The target was the CS1 type fimbrial major subunit.

Target sequence: MFNKKVAAMALGAVALSASPAQAADDARSSIHITANIPTQQFHVQPRDPEFGKDEVMYWDPVKSQLTPVRQTFDVKNTDGSVHAYLPAGQPALTNGSSAIPLLVRFNNVTLTSTPQEVVDDPTSTPGTQAEMVIYASTIPLPDQTGLFNADFTVIFDAVPRVIR

Starting binder sequence: MIISNGNRVILTIHVYDPKFLYALAQPDGASPEELRRAKEEVMKMSPQYFRPISKVFNYIERLMEEYDYSEENIREFEEIKEEYEEKKRRHQ

Backbone model:
Amino acid sequence: MFNKKVAAMALGAVALSASPAQAADDARSSIHITANIPTQQFHVQPRDPEFGKDEVMYWDPVKSQLTPVRQTFDVKNTDGSVHAYLPAGQPALTNGSSAIPLLVRFNNVTLTSTPQEVVDDPTSTPGTQAEMVIYASTIPLPDQTGLFNADFTVIFDAVPRVIR
Amino acid sequence: MIISNGNRVILTIHVYDPKFLYALAQPDGASPEELRRAKEEVMKMSPQYFRPISKVFNYIERLMEEYDYSEENIREFEEIKEEYEEKKRRHQ
Repeated sequence: MFNKKVAAMALGAVALSASPAQAADDARSSIHITANIPTQQFHVQPRDPEFGKDEVMYWDPVKSQLTPVRQTFDVKNTDGSVHAYLPAGQPALTNGSSAIPLLVRFNNVTLTSTPQEVVDDPTSTPGTQAEMVIYASTIPLPDQTGLFNADFTVIFDAVPRVIR
Repeated sequence: MIISNGNRVILTIHVYDPKFLYALAQPDGASPEELRRAKEEVMKMSPQYFRPISKVFNYIERLMEEYDYSEENIREFEEIKEEYEEKKRRHQ
């Protein structure tokens, strides 16, 4: 049983004042002066700003595997490439007595304790999107029970372009 | 958590797998022992796990909408979920 509900239109809030962000007269002068300040633009940012706080891997009973964690990142380095690594090495889900190893892939590069290029210079310079995938490298054993968790760090470094 | 400077980003990631809840996701149903254990584990969880646990309950509900679970499985799941939701309310 589906009914339409018609809400009476109430007087809305007064329109917010939207002020111009900038005056047109100073645009040319400001742009020229600001453009002469060299800056290194480097960022690695997840699309979801809450990513990493409470990620969950679920059991898929049809595929008999844990679901992966996926997140798209915005990545940029105007002055070179981006490298990444896992300072503590391969992470694992643990309940305190057993462990399920995880693999971390970024831009299709499997991360290790050794820094690797994950975004090359031409791609990172204008900026790109890259996906992180975290997944179980083994199938959980039946006696691996309880609450499993992993806490780990990923490091991304801006690696300068070599100029000859 | 993300800590950044001009040359380095440090990203810390927390991942959870409440594996004890897998019994509730079995299409063929869980044994009485599996159900009892899942309920015990859920009721032990400290408040810091309420968000991850709630995510798993929502996931199992989607499985039950997509696949042919018995009415008994659905009822047993809903009873455990209701007790958990009561626990959450008592912490508000």

Every structure and every effect on binding described here came from computation, not from an experiment.

The first mutant changed binder asparagine 7 to histidine and proline 52 to glutamate, and predicted affinity fell sharply. His7 kept its backbone bond to target Ala158 but lost the hydrogen bond to Gln40. Glu52, on the third helix, sat beside target Asp54, so repulsion may have contributed. The starting design remained the reference.

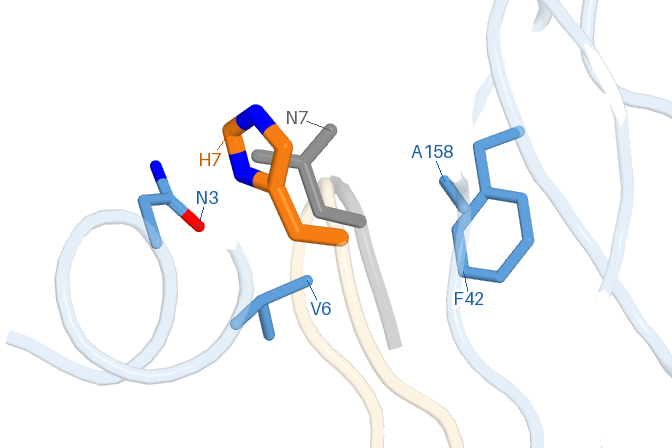
Asparagine 7 to histidine near target Phe42 and Ala158, with the old binder laid onto the new pose, the old side chain gray, the new one orange and target residues blue. Each close-up shows one of several predicted models, with close polar atoms joined by dashes; the text follows the consensus of the predictions, so the two can differ.

Changing histidine 14 to glutamine, in the binder's second strand, was expected to enhance affinity. Gln14 kept the backbone bonds to target Gly52 and Glu55 but gave up contact with Lys53 and a hydrogen bond to Asp151. Those losses did not explain the gain, though binder Lys19 acquired a bond to the backbone of target Leu141. This mutant became the reference.

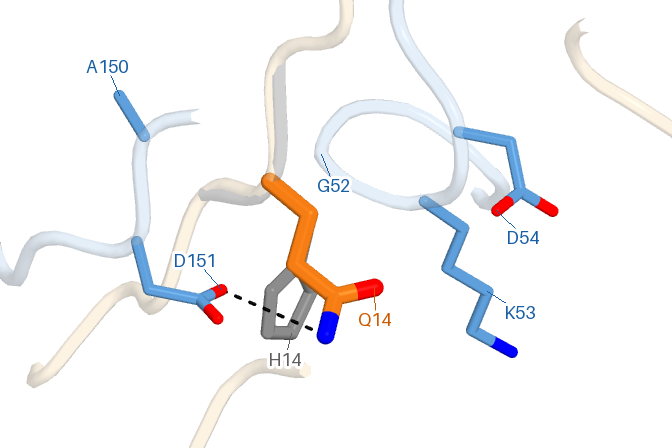
Histidine 14 to glutamine beside target Gly52, Lys53 and Asp151.

With tyrosine 22 to tryptophan and alanine 25 to leucine, both in the first helix, the modelled interaction got much weaker. Trp22 added contact with target Pro140, while Leu25 only grazed Trp59 and Pro61. Binder Phe20 and Tyr59 lost hydrogen bonds to the target backbone, suggesting that the extra bulk unsettled their fit.

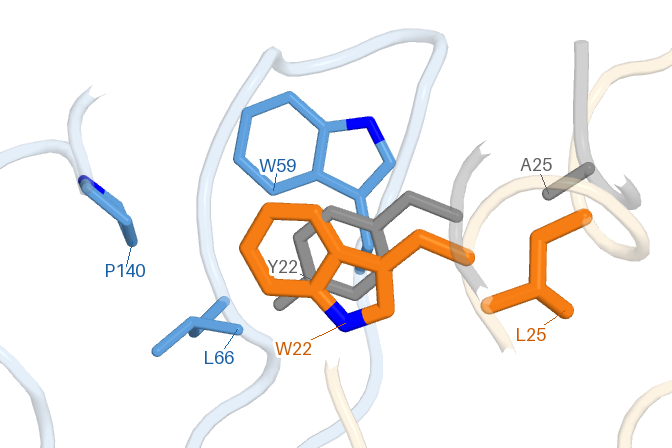
Tyrosine 22 to tryptophan and alanine 25 to leucine, with target Trp59, Leu66 and Pro140.

The mutant combining tyrosine 16 to phenylalanine with phenylalanine 20 to leucine was predicted to bind far more weakly. Tyr16 had paired with the backbone of target Glu55 and Met57, and Phe20 had rested on Gly146 and Leu147. The binder shifted, leaving Phe16 against Leu147 and Leu20 without a lasting contact. Either substitution could have been responsible.

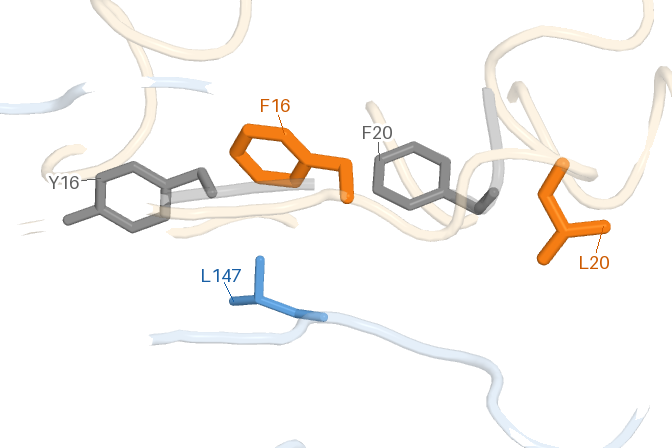
Tyrosine 16 to phenylalanine and phenylalanine 20 to leucine near target Leu147, with the old binder laid onto the new pose.

Predicted affinity also decreased steeply with lysine 19 to aspartate, tyrosine 59 to leucine and tyrosine 67 to histidine. Lys19 had reached across target Pro140 and Phe148 and bonded to the backbone of Leu141 and Gln144, which a short acid would struggle to do. The tyrosines had covered target Tyr58, Trp59 and Val62. The binder moved, and all three positions lost their hold.

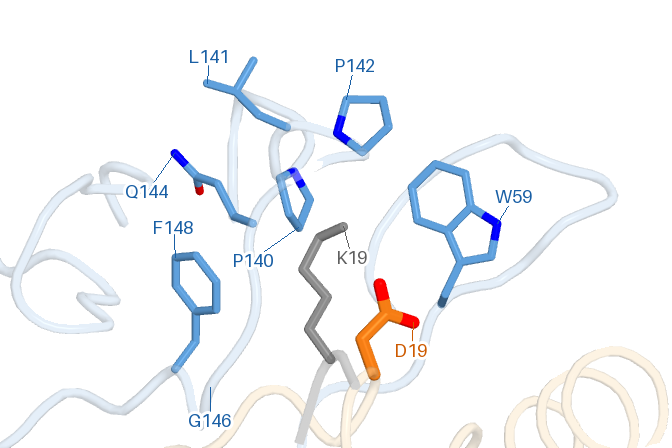
Lysine 19 to aspartate among target Pro140, Leu141, Gln144 and Phe148.

Leucine 11 to serine, together with phenylalanine 20 to asparagine, was far inferior by the score. No reliable binding arrangement emerged, so the new contacts could not be read. Leu11 had lain against target Phe73 and Phe20 against Leu147, greasy surfaces that probably suited small polar groups poorly.

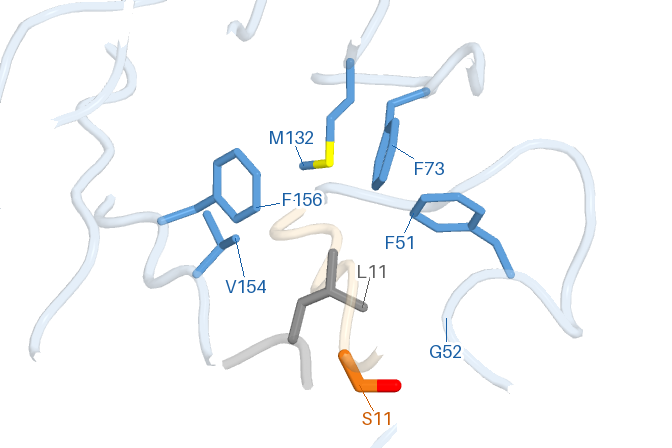
Leucine 11 to serine near target Phe73, Val154 and Phe156, with the mutant laid onto the earlier pose.

Next came lysine 19 to threonine, lysine 55 to glutamate and lysine 19's more distant neighbour in the sequence, tyrosine 59, to phenylalanine, a set expected to reduce affinity greatly. The binder shifted, and none of the three kept a stable contact. Threonine lacked lysine's reach, and the other substitutions removed groups able to donate hydrogen bonds to the backbone of target Asp54 and Trp59. Their individual costs were not separable.

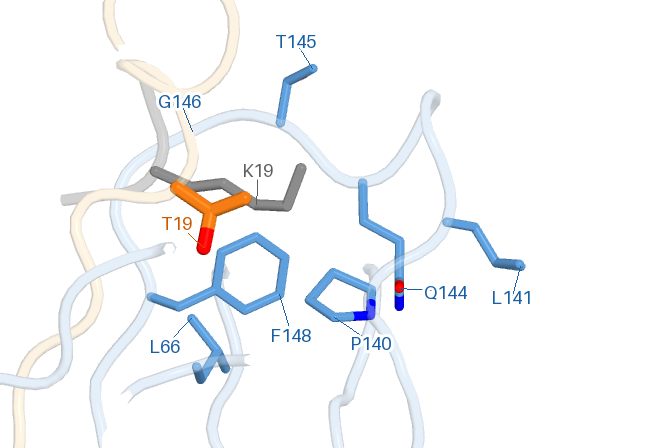
Lysine 19 to threonine near target Pro140, Gln144 and Phe148.

For phenylalanine 20 to histidine with lysine 55 to isoleucine, the modelled interaction was much weaker, and its geometry was uncertain. Histidine put a more polar ring where Phe20 had met target Leu147. Isoleucine could not supply a side-chain hydrogen bond to the backbone of Asp54, as lysine could. Either might have mattered.

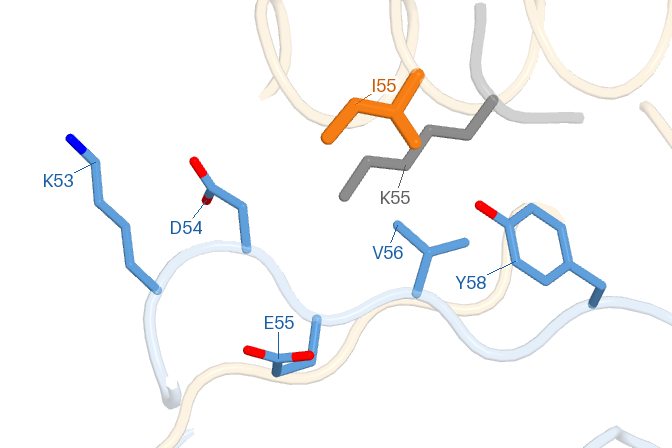
Lysine 55 to isoleucine beside target Asp54, Val56 and Tyr58.

Isoleucine 3 to threonine, isoleucine 13 to phenylalanine and methionine 45 to glutamate together decreased predicted affinity. Position 3 stayed off the target, and position 45 still just brushed target Leu147. Phe13 occupied the pocket lined by target Phe51, Met132, Ile134 and Phe152 and also reached Val154. Nearby binder Val9 and Val15 each lost a contact, so the ring may have crowded the strand.

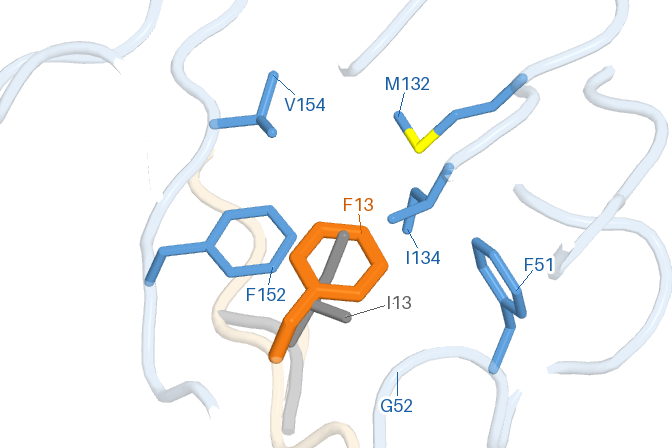
Isoleucine 13 to phenylalanine among target Phe51, Met132, Ile134, Phe152 and Val154.

A mutant with lysine 19 to arginine and valine 56 to threonine was predicted to bind more tightly. Arg19 still lay along target Pro140 and Phe148 and bonded to the backbone of Gln144, consistent with this site suiting a long, basic side chain. Thr56 loosened the contact with target Tyr58, while binder Tyr22 gained a bond to the backbone of Trp59. Neither substitution could be credited alone, and both entered the reference.

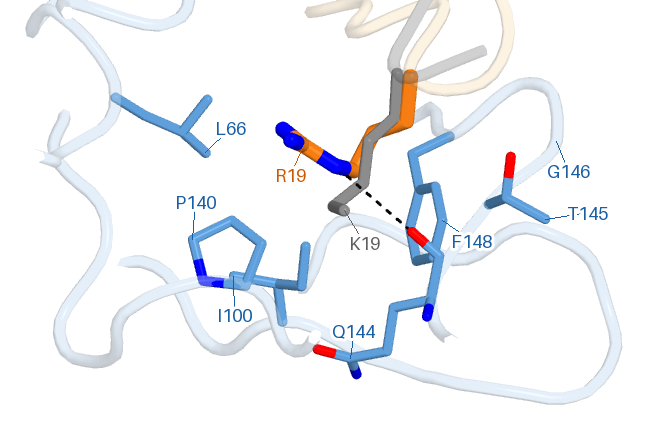
Lysine 19 to arginine beside target Pro140, Gln144 and Phe148.

Isoleucine 3 to threonine with valine 15 to glycine left predicted affinity essentially unchanged. Thr3 made no lasting contact. Gly15 lost valine's packing against target Met57 and Leu93 but kept the backbone bond to Ala150. Binder Leu11 picked up target Phe51, Met132 and Val154, perhaps compensating. The reference stayed as it was.

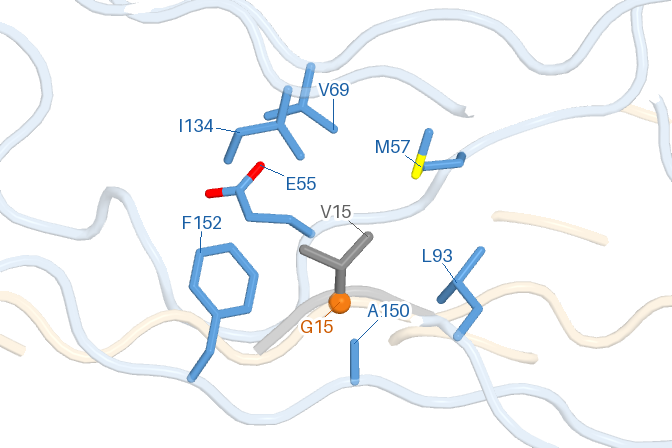
Valine 15 to glycine near target Met57, Leu93 and Ala150.

The modelled interaction got stronger with aspartate 17 to leucine, lysine 44 to arginine and asparagine 73 to glutamine. In the reference, Asp17 had offered only a backbone bond to target Phe148. Leu17 kept it and nestled against Leu66 and Leu93, replacing a charge with a matching hydrophobic surface. This was the likeliest cause, since positions 44 and 73 stayed off the target, but it was not tested alone. All three were carried forward.

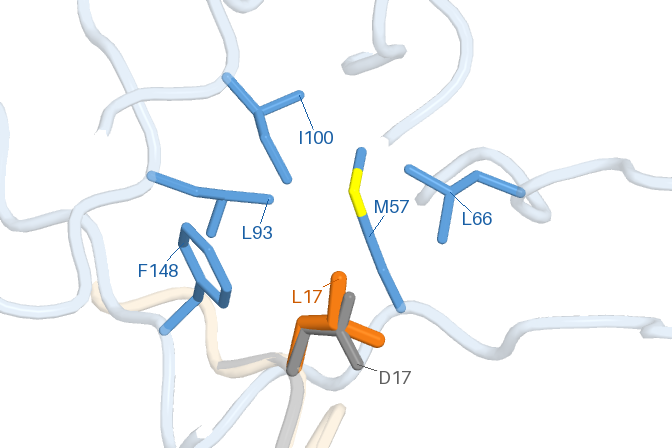
Aspartate 17 to leucine beside target Leu66, Leu93 and Phe148.

Arginine 8 to lysine with glutamate 41 to aspartate was about level with the reference by the score, and was not kept. Lys8 preserved both the contact with target Ile155 and the salt bridge to Asp157. Asp41 lost only a glancing contact with target Gly146 and Leu147.

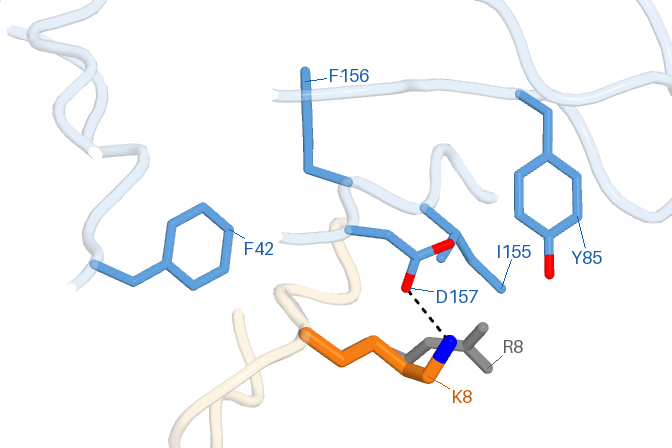
Arginine 8 to lysine beside target Ile155 and Asp157.

Little change in affinity was expected from isoleucine 2 to glutamine, arginine 8 to glutamate and isoleucine 13 to alanine. Yet Gln2 left target Pro46, Glu8 faced the like charge of Asp157, and Ala13 retained only Phe152 from its pocket. Binder Leu11 gained contacts with target Met132 and Val154, but the contacts did not fully explain this tolerance. The reference was retained.

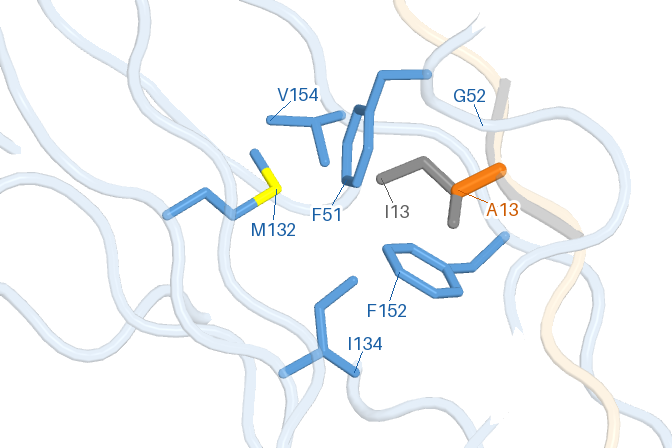
Isoleucine 13 to alanine among target Phe51, Met132, Ile134 and Phe152.

Leucine 63 to lysine, on the third helix, made no appreciable difference to predicted affinity. It traded packing against target Pro61 for a salt bridge to Asp60, apparently an even exchange, and was not adopted.

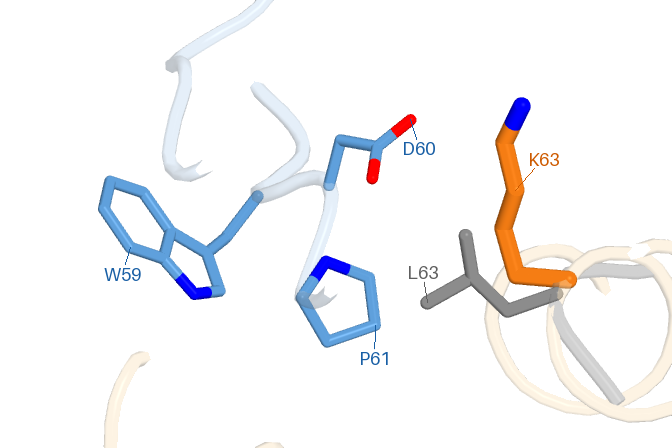
Leucine 63 to lysine beside target Asp60 and Pro61.

The best design therefore carried Gln14, Leu17, Arg19, Arg44, Thr56 and Gln73. It was predicted to bind far more tightly than the starting binder, with a confidently modelled interface.

Final binder sequence: MIISNGNRVILTIQVYLPRFLYALAQPDGASPEELRRAKEEVMRMSPQYFRPISKTFNYIERLMEEYDYSEEQIREFEEIKEEYEEKKRRHQ

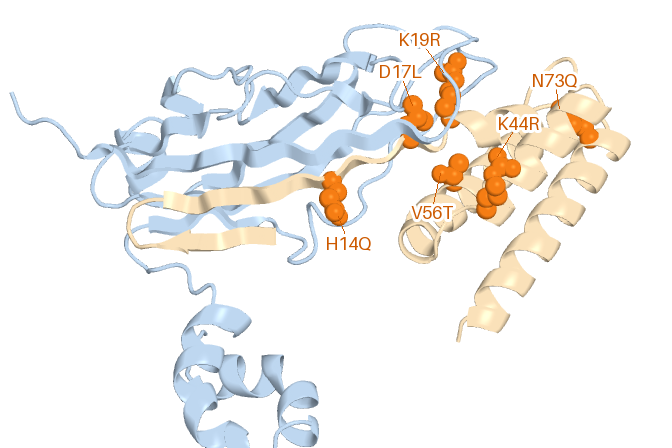
The whole final complex, with the target pale blue, the binder pale orange and the side chains that differ from the start as orange spheres.

Overall, the predictions favored a binder strand, roughly residues 7 to 17, whose backbone paired with the target's Phe148 to Ala158 strand and with its loop from Gly52 to Met57. Hydrophobic side chains at binder positions 9, 11, 13, 15 and 17 faced the target's greasy surface, and glutamine was preferred to histidine at 14. Smaller residues at 13 and 15 were tolerated, as was either charge at 8.

Beyond the strand, the favored binders had a long, basic residue at 19, phenylalanine at 20 against target Leu147, and Tyr22, Lys55 and Tyr59 along the target's Asp54 to Trp59 stretch. The predictions argued against short residues at 19, polar ones at 11 and 20, extra bulk at 13, 22 and 25, and an acid near target Asp54. They also favored leaving binder Tyr16 in place. Each of these cautions came from mutants with several substitutions, so each remained an inference.